Reading a nanobody interface with polcalcin Che a 3

The target is Che a 3, a polcalcin, one of the small calcium-binding proteins of pollen.

Target sequence: MAAEDTPQDIADRERIFKRFDTNGDGKISSSELGDALKTLGSVTPDEVRRMMAEIDTDGDGFISFDEFTDFARANRGLVKDVSKIF

The site is largely helical and mixes hydrophobic side chains, charged groups and accessible backbone. Our binder is a nanobody, numbered sequentially along its chain rather than by an antibody scheme.

Starting sequence: QVQLVESGGGLVQAGGSLRLSCAASGRTSGVHMMGWFRRAPGKEREFVATIILRLNVKFYTDSVKGRFTISRDHAKNTVSLQMNSLRPEDTAVYYCAAFAAVYVNGYQTHEEYWGQGTRVTVSA

In silico complex, binder last:
């Protein structure tokens, strides 16, 4: 049986995305990702680039909510656990 | 299943440092995130620091940013927490946690593993 999104899964995903979308434009740029990760922890520019490359599947330099949703579905355990710290 | 063993706790004066270590053993292949949580007397367990192993991305609770550093040693399956500039409010039992996902016939399962805890006491 394929995994299904619960209302809590959707709400958690939105909360995480909004934390990174600091200017509220519905997209996460590489600079927004880097700034948010530095605020939440520590990160190198190479780590930001690798994360962008994994999530930004159309390569436009931004993470859309749809791209984040695809990442979250492929990584449900990880995103569920990350949501516990946001 | 995964077994976690913490070490490095103890008694230290405010302003001092401690380094906690967590060694993971067993079926660790599905572990995607490890970290440290703490429980102060009379309080619920709270998040301290985590590391996403694949991405090396690290998160910290606000009260420890700039003072605590989480790191991993790939060769030893070990995650460490360097705690500097310790304060009395850091006094707690510190627990190592590991979070794992395993795919079974396309269905993902979620597992949490916890160590026994290591006590950290910071005196004024």
């Amino acid at each position: 049986m394929a995994a299904e999104d619960t209302p809590q899964d959707i709400a958690d995903r939105e909360r995480i995305f909004k934390r990174f979308d600091t200017n509220g434009d519905g997209k996460i740029s590489s600079s927004e990702l880097g700034d948010a990760l530095k605020t939440l922890g520590s990160v190198t520019p190479d780590e930001v680039r690798r994360m962008m490359a994994e999530i930004d599947t159309d390569g436009d330099g931004f993470i859309s909510f749809d791209e984040f949703t695809d990442f979250a579905r492929a990584n449900r355990g990880l995103v569920k656990d990350v949501s516990k710290i946001f | 299943q995964v077994q976690l063993v913490e070490s490095g706790g103890g008694l230290v004066q405010a302003g001092g440092s401690l380094r906690l270590s967590c060694a993971a053993s067993g079926r660790t292949s599905g572990v995607h995130m490890m970290g440290w949580f703490r429980r102060a007397p009379g309080k619920e367990r709270e998040f301290v620091a985590t590391i996403i192993l694949r991405l090396n991305v690290k998160f910290y609770t606000d009260s420890v940013k700039g003072r605590f550093t989480i790191s991993r040693d790939h060769a030893k399956n070990t995650v460490s927490l360097q705690m500097n500039s310790l304060r009395p409010e850091d006094t707690a039992v510190y627990y190592c946690a590991a979070f794992a996902a395993v795919y079974v016939n396309g269905y993902q399962t979620h597992e949490e593993y916890w160590g026994q805890g290591t006590r950290v006491t910071v005196s004024a």

Every structure and every verdict on binding here comes from prediction, with nothing measured. Each step alters the running best and is compared with it.

Problem. In the binder's CDR2, L55 rests against target M51. What does the substitution L55W do?

Solution. The predicted effect is large and positive, and L55W enters the running best. Tryptophan keeps M51, reaches target R50, E54, F71 and L78, and hydrogen-bonds to E54 and, through its backbone, to R50. Binder V57 gains target L37, while binder I52 loses L78. The broad ring probably fills space that leucine leaves open.

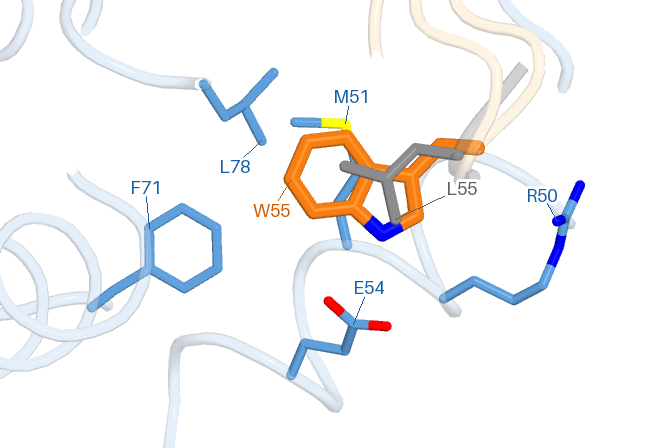
L55W beside target R50, M51, E54, F71 and L78, with the old side chain gray, the new one orange and target residues blue. Dashes in these pictures mark polar contacts in a single prediction; the discussion ignores those that don't recur across predictions.

Problem. Binder F59 lies against target L37, L40, I85 and F86. In CDR3, E112 forms a salt bridge with target K84 but sits near the like-charged D81. How do F59T and E112R fare together?

Solution. The pair is predicted to bind worse and is dropped. Threonine retains only L40, and arginine puts a positive charge beside K84. Lost hydrophobic contact, repulsion or both could be responsible.

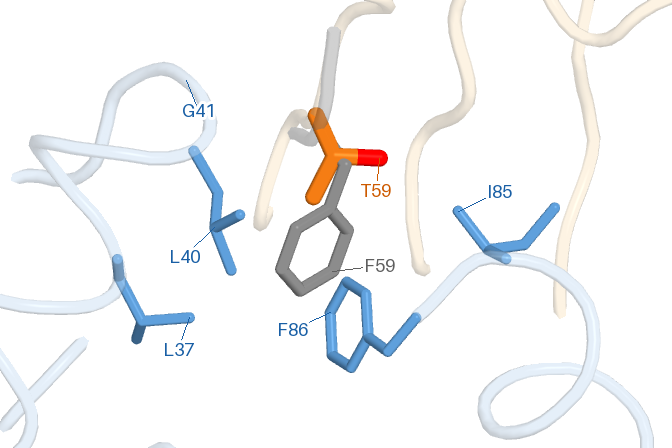
F59T with target L37, L40, I85 and F86.

Problem. F99 in the binder's CDR3 touches the acidic target D81. What follows from F99N?

Solution. The variant is less likely to bind, by the model, so F99 stays. Asparagine still touches D81 and adds a hydrogen bond to it. That bond may not repay the loss of the ring, since polar groups must give up water to pair.

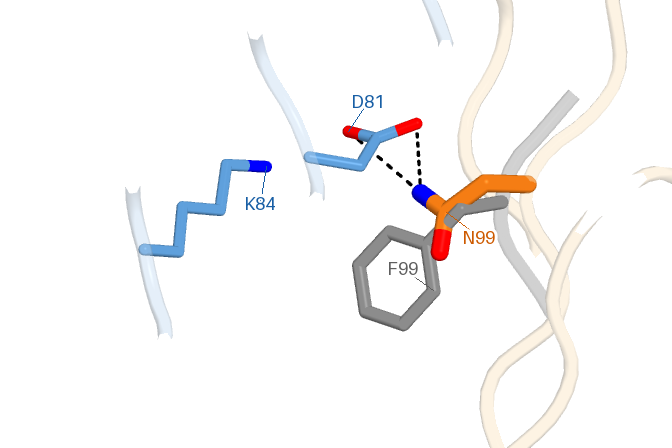
F99N with target D81 and K84.

Problem. H32 in CDR1 contacts target G77 and L78, hydrogen-bonding to D81 and the G77 backbone. Binder R54 has a salt bridge to target E54 and a hydrogen bond to N75. What about H32Y with R54F?

Solution. The predicted effect is negative, and neither is kept. Tyrosine preserves histidine's contacts and adds a bond to the L78 backbone, whereas phenylalanine only grazes target R50 and E54. Losing arginine's interactions with little in return is a plausible cost, though the substitutions are not separated.

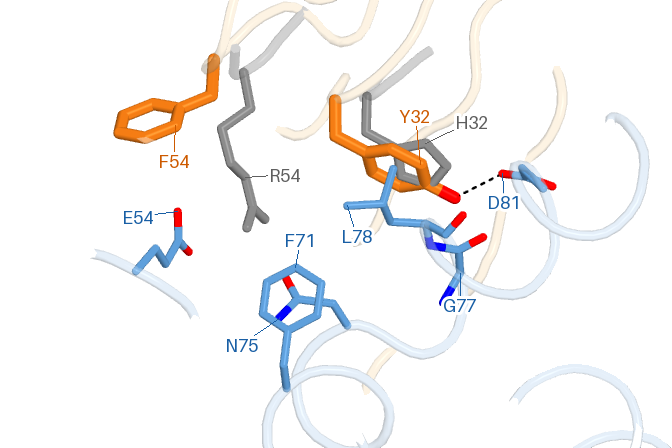
H32Y and R54F with target E54, N75, G77, L78 and D81.

Problem. Binder I52 leans on target V82. How does the smaller, more polar side chain of I52T compare?

Solution. It is predicted to bind worse, and isoleucine remains. Threonine makes no lasting contact with the target, and binder V57 loses target M51. This spot seems to need enough hydrocarbon to reach V82.

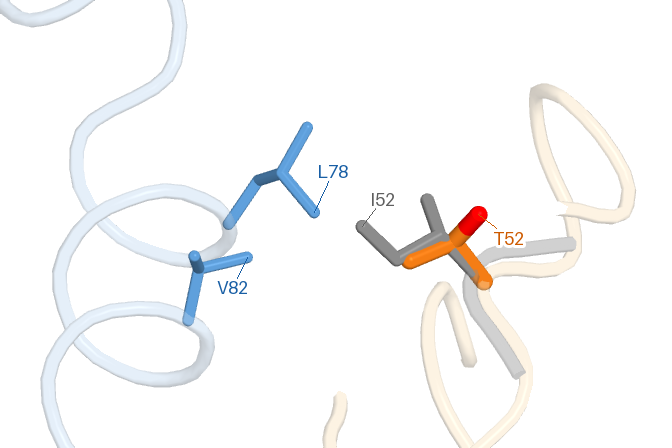
I52T with target L78 and V82.

Problem. Binder W55 spans target R50, M51, E54, F71 and L78. What happens with a different nitrogen-bearing ring, W55H?

Solution. By the model, binding becomes less likely, so tryptophan stays. Histidine still hydrogen-bonds to E54 but otherwise rests only on M51. This suggests that covering the patch matters more than that hydrogen bond.

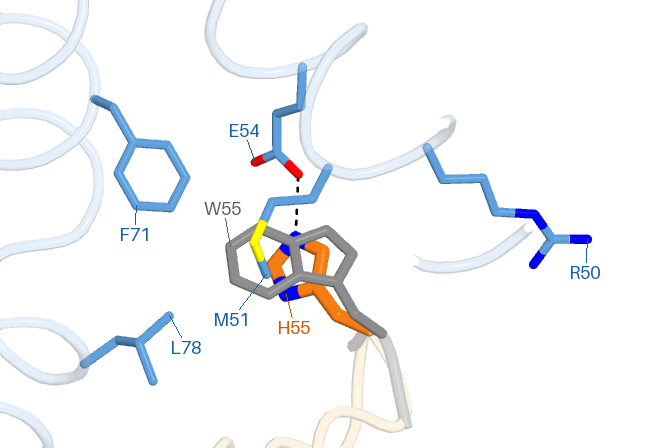
W55H with target R50, M51, E54, F71 and L78.

Problem. Binder H32 meets target G77, L78 and D81, while binder E112 lies near target D81 and K84. What do you expect from H32Y with E112Q?

Solution. This design is predicted to bind better and becomes the running best. Tyrosine makes much the same contacts as histidine, and neutral glutamine only brushes D81 and K84. Binder T50, I52 and N56 gain contact with target I85, L78 and E47, respectively. Relief of repulsion from D81 may outweigh the lost salt bridge, but the credit belongs to the pair.

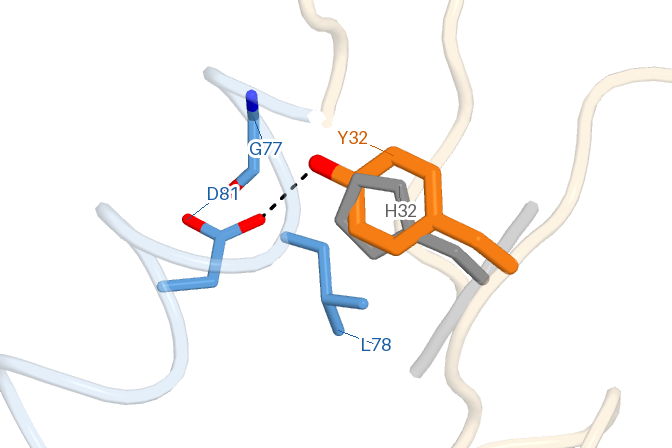
H32Y with target G77, L78 and D81.

Problem. Binder M33 touches target D81, and binder N56 hydrogen-bonds to target E47. Where do M33H and N56R take us?

Solution. The predicted effect is negative, and both are set aside. Histidine gains a hydrogen bond to D81, but arginine loses E47 and sits near the positive target R50. Binder Y32 also loses its bond to target G77. Repulsion may contribute: an acidic partner can have a basic neighbor.

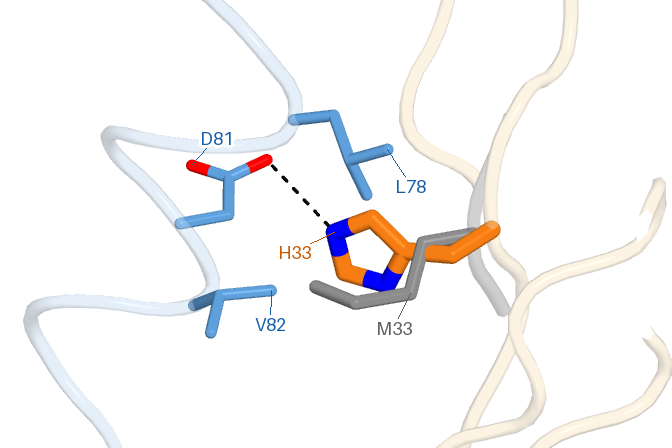
M33H with target L78, D81 and V82.

Problem. Binder Y32 engages target G77, L78 and D81, and binder F59 sits among target L37, L40, I85 and F86. What comes of Y32N with F59Y?

Solution. The variant is predicted to bind far worse and is discarded. Asparagine keeps only L78, without the hydrogen bonds, and tyrosine at 59 loses L37. Binder I52 also loses L78, and W55 its backbone bond to target R50. Shorter reach at 32 and a hydroxyl in hydrophobic surroundings may both hurt.

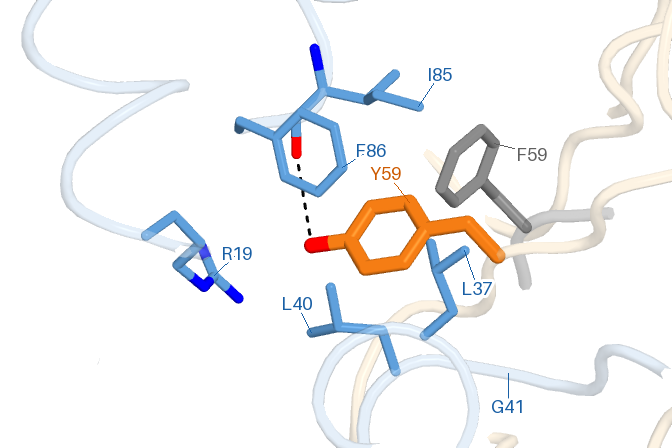
F59Y with target L37, L40, I85 and F86.

Problem. Binder Y32 still meets target G77, L78 and D81, and H110 in CDR3 touches G77. What if the reversion Y32H accompanies H110S?

Solution. Binding is more likely, by the model, and both are carried forward. Histidine at 32 gives up the bond to the G77 backbone, while serine keeps G77 and hydrogen-bonds to D81. Binder Y107 gains target D9 and R76, and binder Q108 gains target N75. Perhaps the smaller residue lets CDR3 settle closer, although serine is not tested alone.

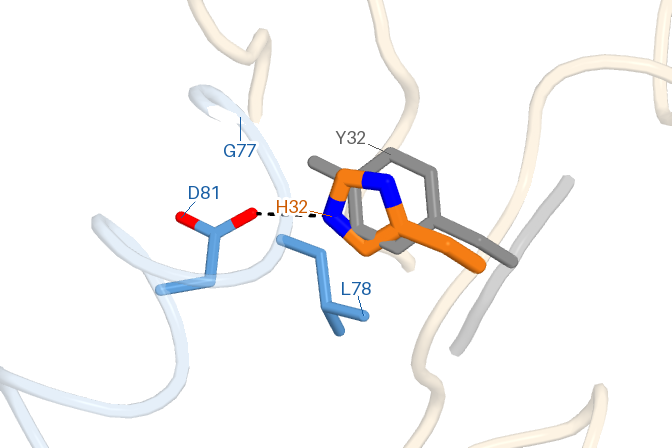
Y32H with target G77, L78 and D81.

Problem. Binder I52 now touches both target L78 and V82. How does I52M fare?

Solution. The predicted effect is negative, so I52 is retained. Methionine touches the same residues, and the contacts do not explain the result. A stiffer, branched side chain may simply cost less to hold in place.

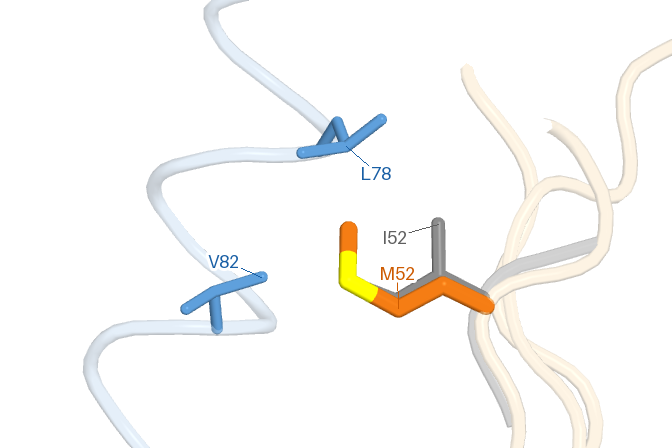
I52M with target L78 and V82.

Problem. Binder Q108 touches target N75 and hydrogen-bonds to the backbone of A74, R76 and G77. Binder H32 meets target G77, L78 and D81. What do H32Y and Q108D do together?

Solution. They are predicted to make binding worse, and the running best stands. Tyrosine adds a bond to the G77 backbone, but aspartate has no stable partner. Binder Y107 loses target D9 and R76, and binder S110 loses G77, which points to a loosened CDR3.

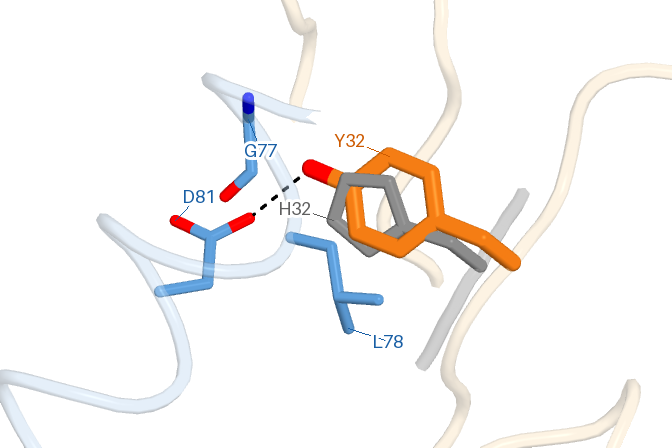
H32Y beside target G77, L78 and D81.

Problem. Binder F59 contacts target L37, L40, I85 and F86, whereas Y103 in CDR3 has no consistent target contact. What is the effect of F59V with Y103M?

Solution. The design is less likely to bind, by the model, and is not kept. Valine misses L37, binder V57 loses target M51, and methionine at 103 finds no partner either. An underfilled hydrophobic patch is the likelier cause, though an indirect effect from 103 is possible.

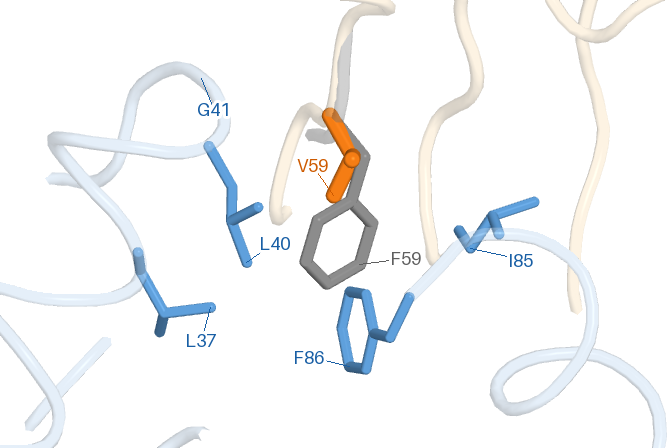
F59V with target L37, L40, I85 and F86.

Problem. Binder T50 rests on target I85. What happens when T50V swaps its hydroxyl for a methyl group?

Solution. Predicted binding is about the same, and T50 stays. Valine only skims I85, so its extra hydrophobicity apparently has little to act on.

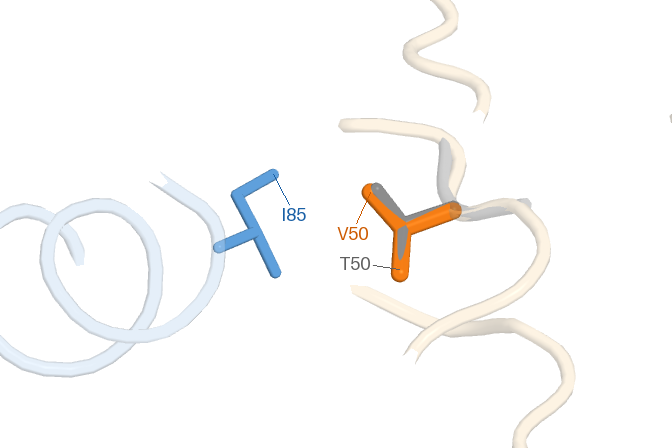
T50V with target I85.

Problem. Binder R54 pairs with target E54 and N75, and binder W55 now covers target R50, M51, E54, I55, F71 and L78. How about R54Y with W55F?

Solution. The predicted effect is roughly neutral, leaving the running best in place. Tyrosine trades arginine's interactions for contact and a backbone hydrogen bond with R50. Phenylalanine keeps R50, M51, E54 and F71 but loses I55, L78 and the hydrogen bonds. The new contacts may offset the losses, and the salt bridge appears dispensable in this combination.

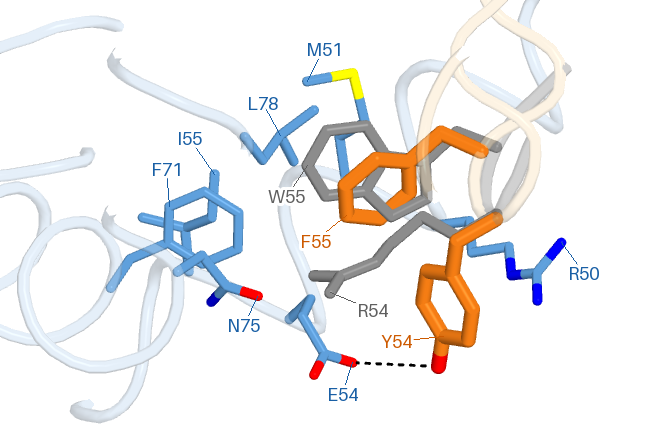
R54Y and W55F with target R50, M51, E54, I55, F71, N75 and L78.

Problem. Binder Q108 holds the backbone of target A74, R76 and G77. What does Q108D do by itself?

Solution. It is predicted to bind worse, so glutamine stays. Aspartate engages only R76, binder Y107 loses target A3 and R76, and binder W55 loses its side-on contact with target R50. Aspartate is shorter and lacks glutamine's amide donor, which probably suits this stretch of backbone poorly. Q108D could therefore account for the earlier decline alongside H32Y.

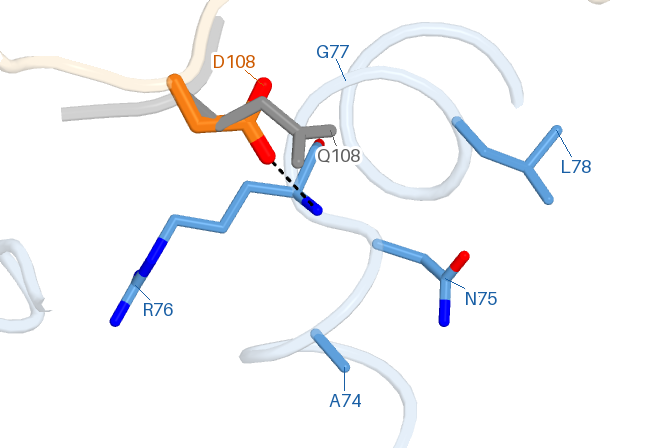
Q108D with target A74, N75, R76 and G77.

The best design overall comes from the Y32H and H110S step. It differs from the start by L55W, H110S and E112Q, and is predicted to bind far better, with a confidently modelled interface.

Final sequence: QVQLVESGGGLVQAGGSLRLSCAASGRTSGVHMMGWFRRAPGKEREFVATIILRWNVKFYTDSVKGRFTISRDHAKNTVSLQMNSLRPEDTAVYYCAAFAAVYVNGYQTSEQYWGQGTRVTVSA

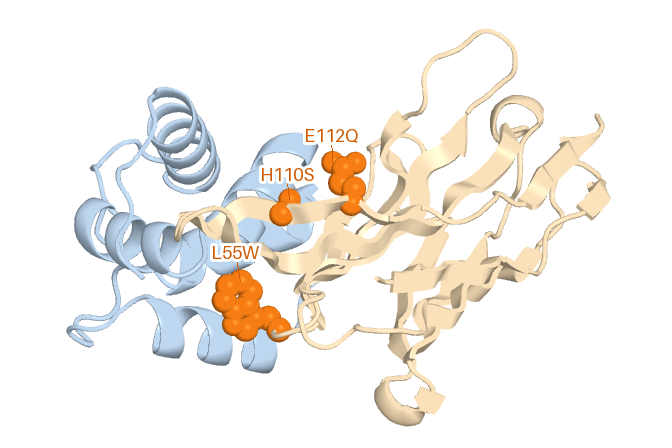
The final complex, with the target pale blue, the binder pale orange and the side chains from L55W, H110S and E112Q as orange spheres.

What, then, does this target want? The predictions favor a CDR2 that covers its hydrophobic surface: a large aromatic at binder position 55, with tryptophan best supported, against target M51 and F71; isoleucine at 52 against target L78 and V82; and phenylalanine at 59 against target L37, L40, I85 and F86, although 59 changes only in paired substitutions.

Around target A74 to D81, they favor glutamine at binder position 108, phenylalanine at 99, and histidine or tyrosine at 32. Paired steps also support a small serine at 110 and neutral glutamine at 112. Position 50 accepts threonine or valine, and 54 accepts tyrosine when 55 is phenylalanine. The predictions discourage small or polar replacements at the hydrophobic contacts, aspartate at 108 and, less certainly, positive charges beside target R50 or K84.